Q: An arginine on one of the target's helices meets both a phenylalanine and a glutamate of the binder. The target is 2-oxo-4-hydroxy-4-carboxy-5-ureidoimidazoline decarboxylase from Pseudomonadota, and the binder is a nanobody.

Target sequence: MTVDSFNRLPEHQVRARLTDCCAAARWVDLMLARRPFRDAGDVARAARDAWMQMSTRDWLEAFAAHPRIGDIDSLREKYASTREMAGGEQAAVGGADVDTLREIGRLNREYENRFGFIFIVFASGKSAVEMLELLKARIDNTRDQELRNAAAEQLKITLLRLDRLVT

Starting nanobody: QVQLVESGGGLVQAGGTLKLSCAASGSTSFFFIMAWYRQAPGKQRELVASITFLGRTNYADSVKGRFTISKDNAENTLYLRMNSLKPEDTAVYYCKAEDFGGPDTADYWGQGTQVTVSS

Computed backbone of the complex, before any changes:
Amino acid sequence: MTVDSFNRLPEHQVRARLTDCCAAARWVDLMLARRPFRDAGDVARAARDAWMQMSTRDWLEAFAAHPRIGDIDSLREKYASTREMAGGEQAAVGGADVDTLREIGRLNREYENRFGFIFIVFASGKSAVEMLELLKARIDNTRDQELRNAAAEQLKITLLRLDRLVT
Amino acid sequence: QVQLVESGGGLVQAGGTLKLSCAASGSTSFFFIMAWYRQAPGKQRELVASITFLGRTNYADSVKGRFTISKDNAENTLYLRMNSLKPEDTAVYYCKAEDFGGPDTADYWGQGTQVTVSS
Repeated sequence: MTVDSFNRLPEHQVRARLTDCCAAARWVDLMLARRPFRDAGDVARAARDAWMQMSTRDWLEAFAAHPRIGDIDSLREKYASTREMAGGEQAAVGGADVDTLREIGRLNREYENRFGFIFIVFASGKSAVEMLELLKARIDNTRDQELRNAAAEQLKITLLRLDRLVT
Repeated sequence: QVQLVESGGGLVQAGGTLKLSCAASGSTSFFFIMAWYRQAPGKQRELVASITFLGRTNYADSVKGRFTISKDNAENTLYLRMNSLKPEDTAVYYCKAEDFGGPDTADYWGQGTQVTVSS
């Protein structure tokens, strides 16, 4: 939708749309307080500025709203809803290697057990192999390092979702 | 350490075309916003064009329709194609990159490249 339309939406509708971008309630409140926005760039800068004011508790609230990356069936179902018209008899052939997806699932569970939150990554344009390598690289970090890494990745995800919402 | 290096400046006649490049090197290849600014002698530095990490562009009114900002993510290079150049486009052109940040958001600037448009 346009920025003008976004500025005119009733508060409860804007709150719902912003929550879909980032589930941290305090982030949503800060974004609502910034309306009206001048343009899409103003929305993006407001989102970054609001995120910089978030606490660890706010970060963890946002992280908890994501599907687990290793839950391939849940991810496939969530992002494949537009395929119901395909009839179901032609399975997509170009999927990631099953062994790679299993290892991602295993390491995602280990990651969450170690750090107390799920693995968060901005995955746009990344293959399953690249995802696995990122997970292997990050699982050996400290929890404080991973909180900061996940927060930086969450911001990129939030900005992508906002870009799809406000044009 | 992030470094921005501009190139492609020079002397050109009015009506001419130049393509500026800004090569980014260092620890990050993914910026929140990249932009071109310019500063003519005796004037304040002004935004010319910007592009977000998602590809959204913005242009100063004075350059709309003549200049095109673009980005090559694979080469981590920002471009400015300048067509229909005018003497008033004469300036030092600077590349800027804004990081996604953490508690200490950093902005990076290049050293600048001179563009001179003769009548």

How do they fit together?

A: All structures and outcomes here are computed predictions about the interface, not measurements. Numbering runs sequentially along each chain, with no antibody scheme. That arginine is target Arg48, in a mostly helical site that also offers Arg45, Asp163 and the nonpolar Leu155, Leu159 and Leu160. The binder approaches with Phe30 and Phe32 in CDR1, Phe53, Leu54 and Arg56 in CDR2, and Glu98 and Phe100 in CDR3. Each trial alters the incumbent, the best design so far.

Q: The first trial is R56N, in CDR2. Is the variant predicted to bind more tightly than the incumbent?

A: No, far less tightly. Binder Arg56 lies against target Asp163 and forms a salt bridge with it. Asparagine is shorter and neutral, so it cannot supply that charge pairing, and the variant has no dependable placement on the target.

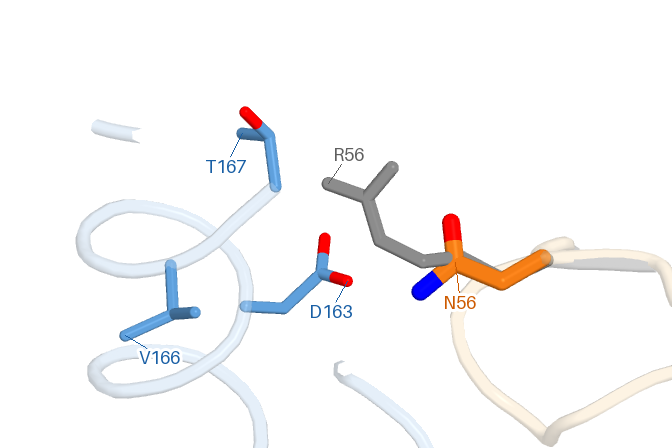
R56N laid onto the earlier pose near target Asp163, Val166 and Thr167, with the old side chain gray, the new one orange and target residues blue. In every panel, a dashed line is a polar contact in that particular model; the text follows the consensus of the predictions, so the two can differ.

Q: Is predicted binding enhanced by R56E?

A: No, it is greatly diminished, and the pose is again uncertain. Glutamate would present a negative charge to target Asp163. Since a neutral replacement also fares badly, losing the arginine seems damaging even without repulsion.

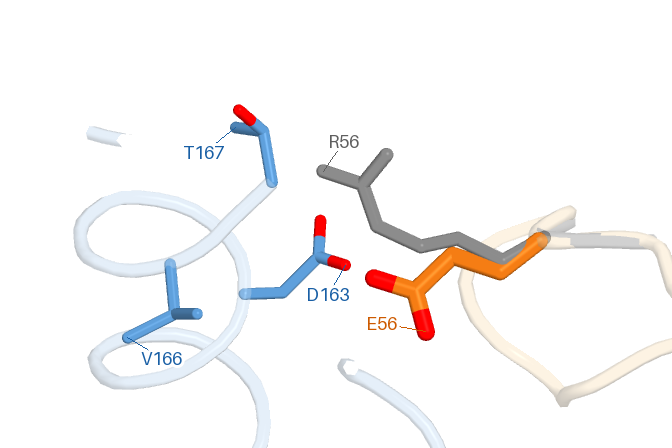
R56E laid onto the earlier pose, with target Asp163, Val166 and Thr167.

Q: Is modelled binding impaired by F32I, in CDR1?

A: Yes, impaired. The ring of binder Phe32 spans target Ala44, Arg45, Arg48 and Leu159. Isoleucine is still hydrophobic, but its branched shape may cover that surface less well. No reliable pose emerges.

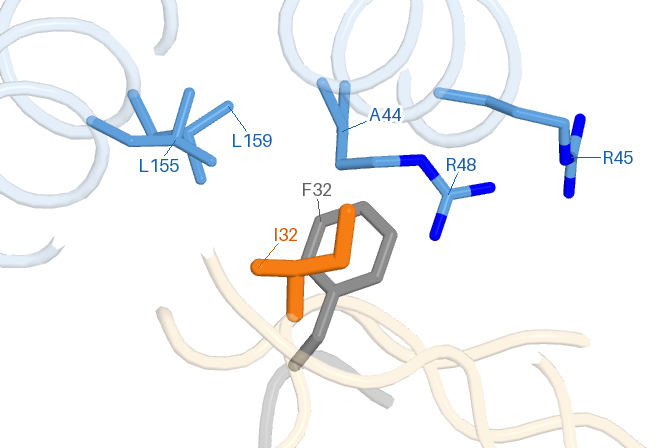
F32I with target Ala44, Arg45, Arg48 and Leu159.

Q: Would E98R, in CDR3, be expected to disrupt binding?

A: Yes, severely. Binder Glu98 forms salt bridges with target Arg45 and Arg48. Reversing its charge would replace attraction with repulsion, a likely reason the variant finds no convincing position.

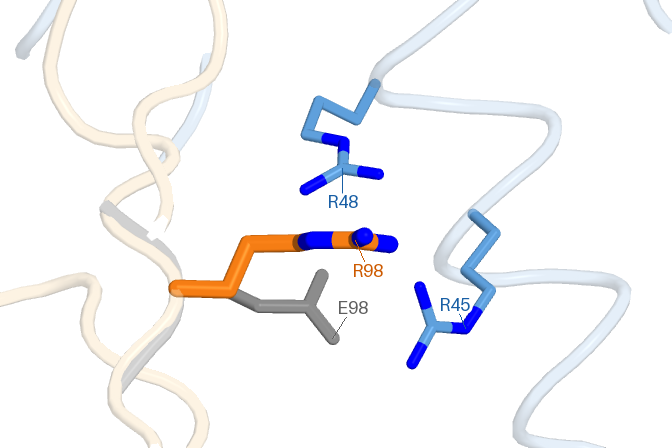
E98R laid onto the earlier pose beside target Arg45 and Arg48.

Q: Is I33L, in CDR1, predicted to be better, worse or the same?

A: Much worse. Binder Ile33 only grazes target Arg45, yet with leucine the docking becomes uncertain. So light a contact does not explain the loss; perhaps isoleucine's shape supports the loop.

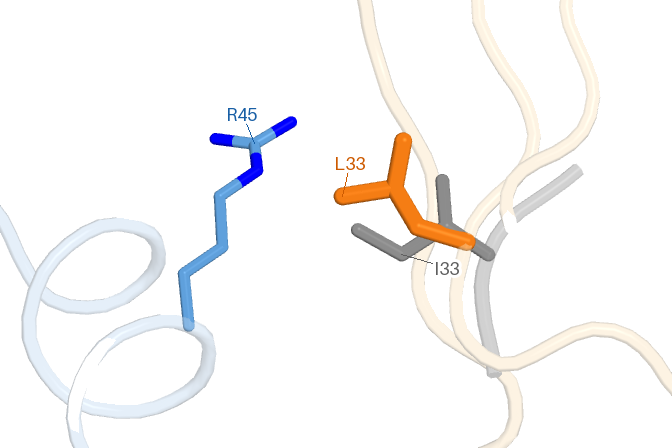
I33L next to target Arg45.

Q: Does D99T, in CDR3, give tighter predicted binding than the incumbent?

A: Yes, tighter. Binder Asp99 makes only marginal contact with target Arg48, whereas Thr99 hydrogen-bonds to it through the backbone. Threonine may favor a loop shape that presents the backbone well, which would matter more than a charge left unpaired. D99T is carried forward.

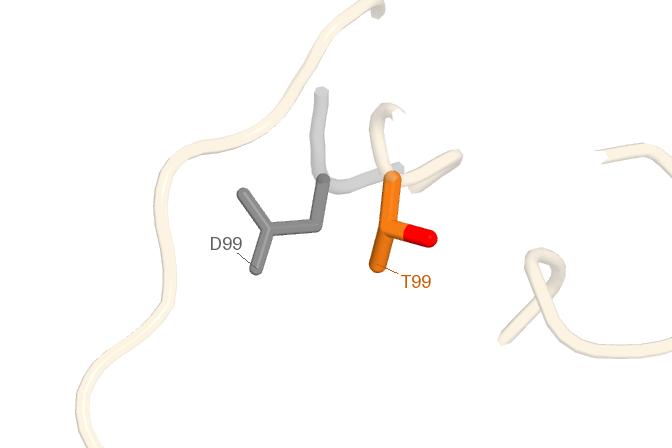
D99T, with no target residue near enough to be drawn.

Q: Is computed binding enhanced by F100L, next door?

A: No, it is sharply diminished. In this incumbent, binder Phe100 rests on target Leu155 and Leu159. Leucine keeps the nonpolar character but lacks the broad ring, which may be needed to cover them. The variant's pose cannot be trusted.

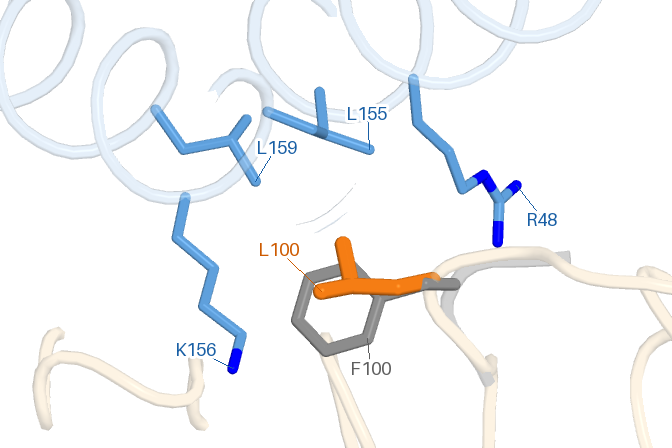
F100L with target Arg48, Leu155, Lys156 and Leu159.

Q: Is predicted binding impaired by F32I now that the binder has Thr99?

A: Yes, and this time heavily. Binder Phe32 still covers target Ala44, Arg45, Arg48 and Leu159, and isoleucine again leaves the placement unresolved. The CDR3 change does not make it tolerable.

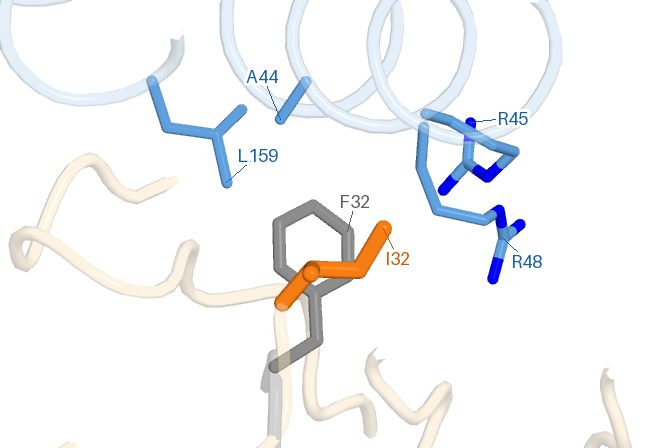
F32I with target Ala44, Arg45, Arg48 and Leu159.

Q: Would F32V in CDR1 together with F53Y in CDR2 disrupt modelled binding?

A: No, the pair enhances it, and the pose shifts. Binder Val32 keeps only target Arg48 from the phenylalanine's contacts. Binder Tyr53 keeps target Lys156 but gives up Phe122 and Leu159. Elsewhere, binder Phe30 gains target Leu155, binder Thr52 gains target Ala44, and binder Leu54 reaches target Leu159, which binder Phe100 leaves. The benefit seems to come from reseating the whole interface, and neither change can be credited alone. Both are kept.

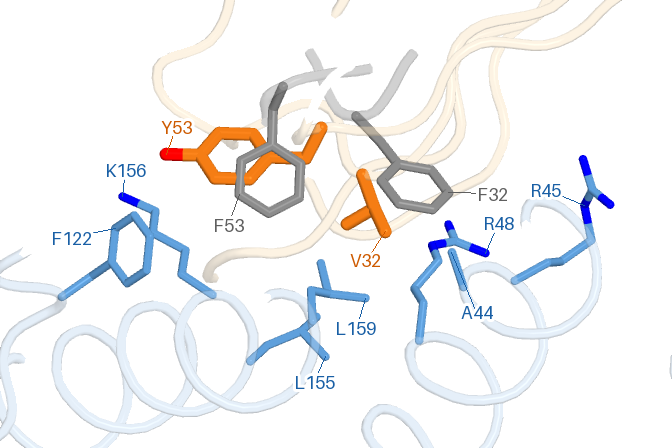
F32V and F53Y with target Arg48, Phe122, Lys156 and Leu159.

Q: Is F30Y in CDR1 plus F100M in CDR3 expected to be better, worse or the same?

A: Far worse, with no credible pose. Binder Phe30 now lies on target Ala152, Leu155, Lys156 and Leu159, while binder Phe100 sits among target Trp51, Met52, Ala151, Ala152 and Leu155. These surroundings are mostly nonpolar. Tyrosine's hydroxyl may lack a partner, or flexible methionine may fill the space poorly; the trial cannot separate the two.

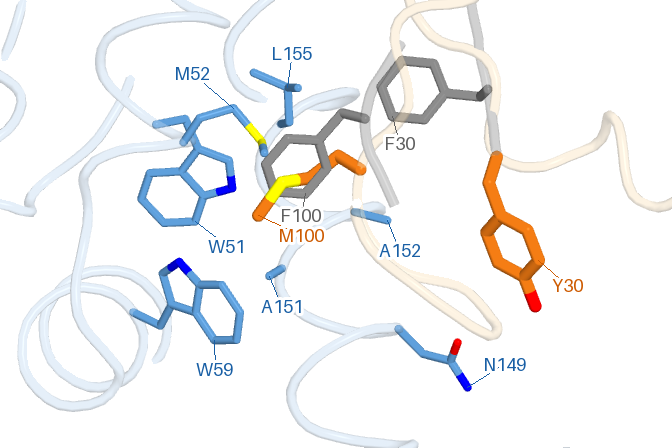
F30Y and F100M with target Trp51, Met52, Ala152 and Leu155.

Q: With E98N and F100V, both in CDR3, is the variant predicted to bind more tightly?

A: No, much less tightly, and in a different pose. Binder Glu98 lies along target Arg45 and Arg48 and pairs with Arg45, though it also sits near the like charge of target Asp49. Binder Asn98 instead touches target Arg143, and binder Val100 meets target Arg143 and Leu147, away from the Trp51 patch. Removing the charge and the ring together probably leaves too little to hold CDR3 in place.

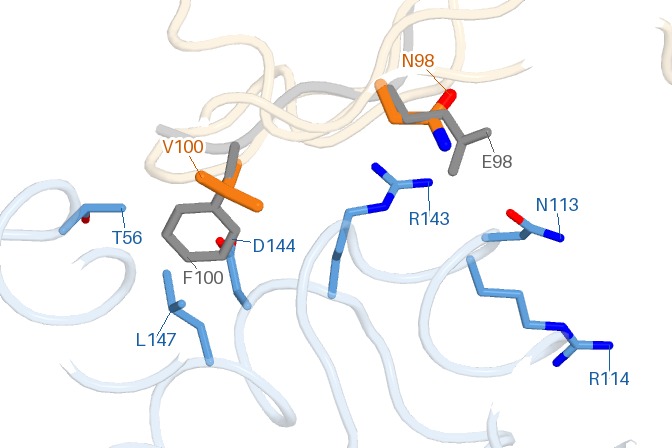
E98N and F100V near target Arg143 and Leu147, with the old binder laid onto the new pose.

Q: Is modelled binding enhanced by G102L, in CDR3?

A: No, it is strongly diminished. Binder Gly102 just brushes target Arg148, and leucine finds no lasting contact. The pose shifts, costing binder Thr52 its contact with target Ala44 and binder Glu98 its packing against target Arg45 and Arg48. The loop may need glycine's small size or backbone freedom.

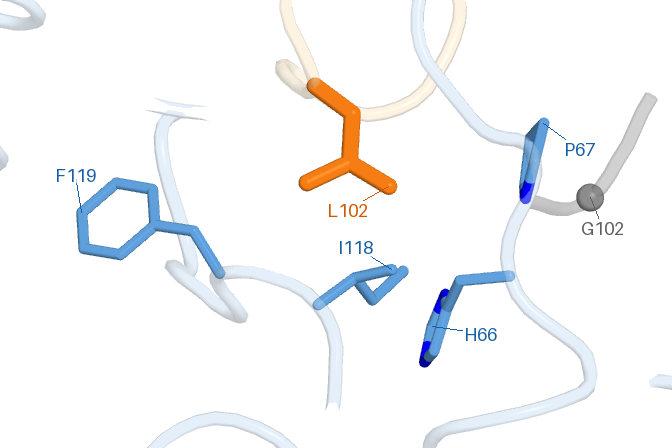
G102L near target His66, Pro67, Ile118 and Phe119, with the old binder laid onto the new pose.

Q: Is predicted binding impaired by T105P, further along CDR3?

A: Not at all; it is enhanced. Binder Thr105 touches target Met52. Proline has no consistent target contact, but binder Ala106 takes over at Met52, while losing a backbone hydrogen bond to target Arg48. Binder Glu98 also escapes its close approach to target Asp49. Proline restricts the backbone, so it may help by settling the loop into this arrangement. T105P joins the incumbent.

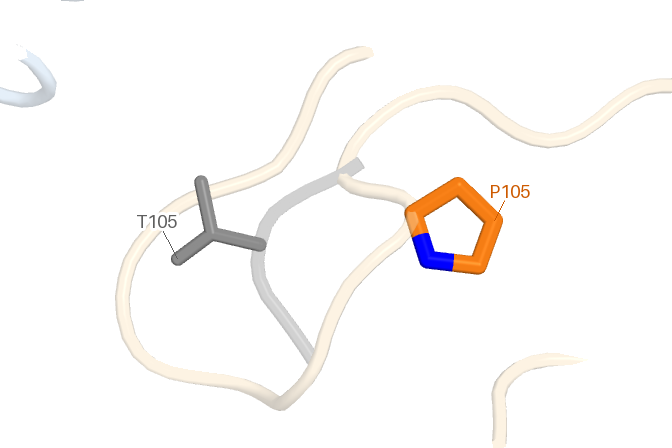
T105P, with the old binder laid onto the new pose and no target residue near enough to be drawn.

Q: Would F100L be expected to disrupt binding in this background?

A: Yes, badly. Binder Leu100 retains target Ala152 and Leu155 but loses the ring's contacts with Trp51, Met52 and Ala151. Binder Phe30 also loses target Leu155, and binder Lys96 comes close to the like charge of target Arg45. A salt bridge gained between binder Glu98 and target Arg48 does not compensate. Leucine appears too small for this patch.

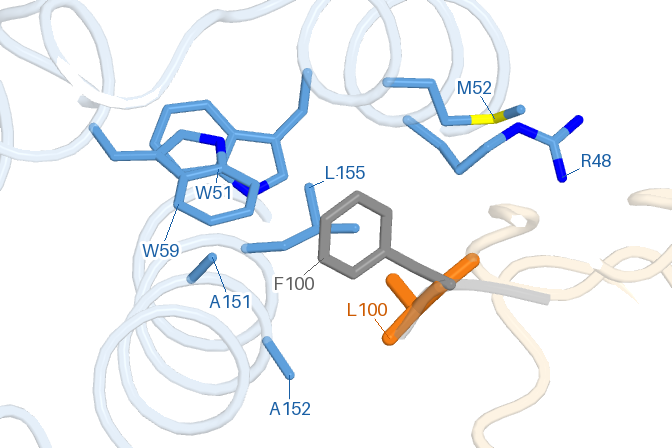
F100L with target Trp51, Met52, Ala151, Ala152 and Leu155.

Q: V32F restores the original CDR1 residue. Is the prediction better, worse or the same?

A: Much worse. Binder Val32 rests against target Arg48, and putting the ring back leaves no well-defined pose. Phenylalanine fits the starting arrangement, but the reseated interface may no longer have room for it.

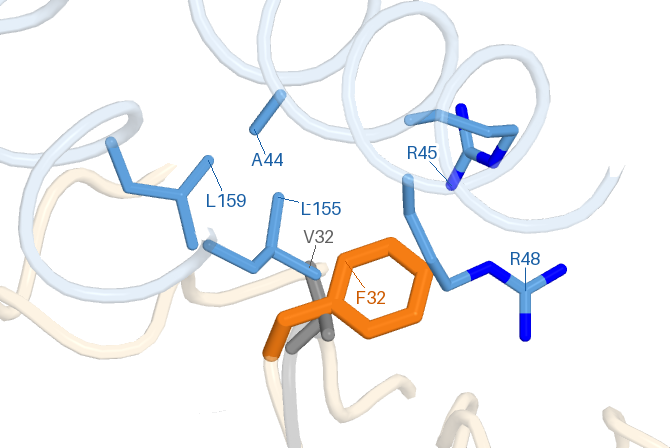
V32F laid onto the earlier pose, with target Ala44, Arg48, Leu155 and Leu159.

Q: Does L54V, in CDR2, bind more tightly than the incumbent in the predictions?

A: Yes, more tightly. Binder Val54 touches target Leu159, Leu160 and Asp163, just as leucine does. The gains lie elsewhere: binder Val32 reaches target Leu159, and binder Tyr53 reaches target Phe122. A shorter side chain may let these loops nestle closer. L54V is retained.

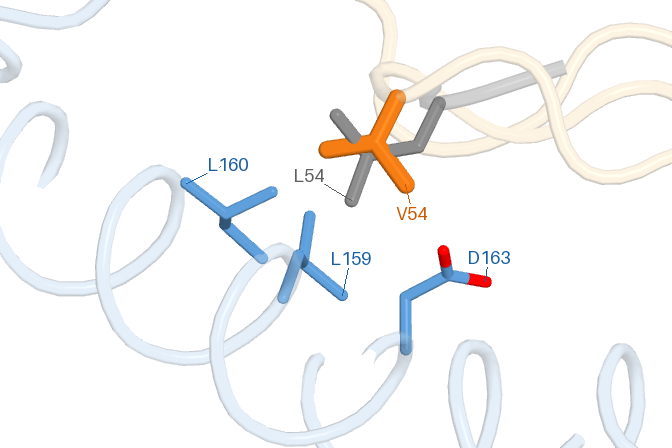
L54V with target Leu159, Leu160 and Asp163.

Q: Is computed binding enhanced by V32D?

A: No, it is greatly diminished, and the placement is unreliable. Binder Val32 lies between target Arg48 and Leu159. Aspartate might seem a natural partner for the arginine, but burying its charge beside the leucine is probably costly.

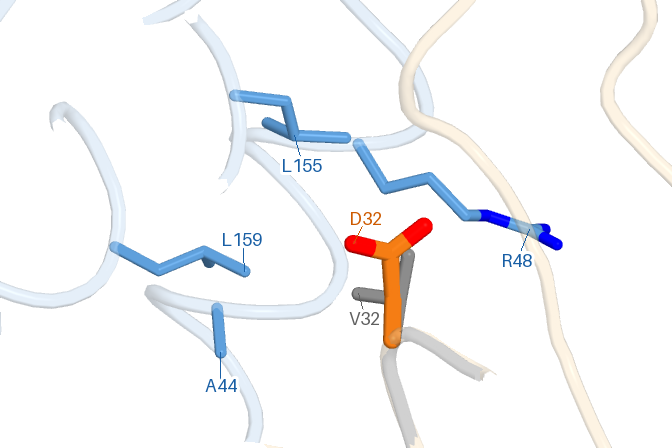
V32D laid onto the earlier pose, with target Ala44, Arg48, Leu155 and Leu159.

Q: Is predicted binding impaired by V32I?

A: Yes, severely. Binder Ile32 keeps target Arg48 but trades Leu159 for Leu155. Binder Phe30 loses target Leu155, binder Ile33 loses target Ala44, and binder Glu98 moves its packing from target Arg45 to Arg48. Binder Lys96 approaches the like charge of target Arg45. These effects apparently outweigh a new hydrogen bond from binder Arg56 to the backbone of target Val166. Even one extra carbon seems to unsettle the neighbors.

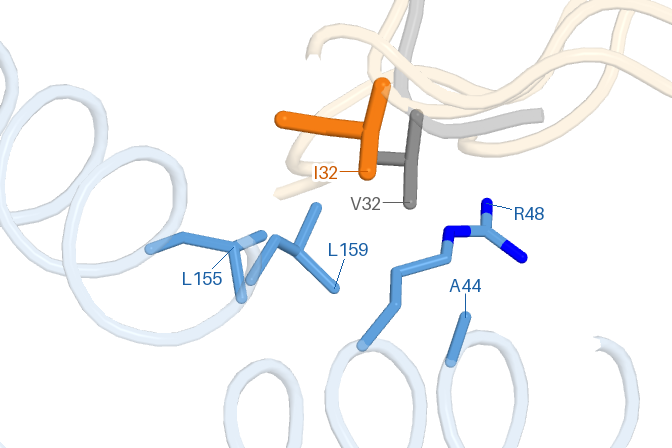
V32I with target Ala44, Arg48, Leu155 and Leu159.

Q: Which design comes out best overall?

A: The one carrying F32V, F53Y, L54V, D99T and T105P. It is predicted to bind far better than the start, and its interface is modelled with confidence.

Final nanobody: QVQLVESGGGLVQAGGTLKLSCAASGSTSFFVIMAWYRQAPGKQRELVASITYVGRTNYADSVKGRFTISKDNAENTLYLRMNSLKPEDTAVYYCKAETFGGPDPADYWGQGTQVTVSS

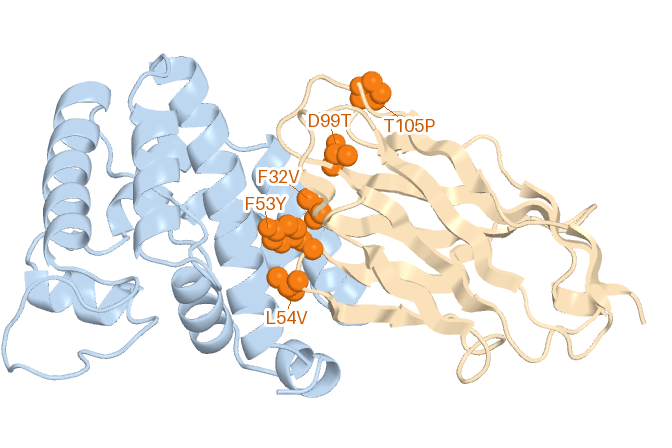
The whole final complex, with the target pale blue, the binder pale orange and the side chains that differ from the start as orange spheres.

Q: What does this target want from a binder?

A: The predictions favor a nonpolar center bordered by matched charges. Binder position 100 needs a broad ring like phenylalanine against target Trp51, Met52, Ala151, Ala152 and Leu155, with binder Phe30 alongside on target Ala152, Leu155 and Lys156. In the final arrangement, compact valines suit binder positions 32 and 54, both touching target Leu159. Binder Tyr53 meets target Phe122 and Lys156, though its own contribution is not isolated.

Around that center, they favor arginine at binder position 56 for target Asp163 and glutamate at binder position 98 for target Arg45. Target Arg48 takes a salt bridge from binder Asp107 and a backbone hydrogen bond from binder Thr99. Binder Ile33, Gly102 and Pro105 are also preferred, possibly for loop shape.

They disfavor removing or reversing the charge at binder position 56, reversing it at 98, giving up the ring at 100, adding bulk at 102, and putting a larger or acidic side chain at 32 once the interface has settled around valine.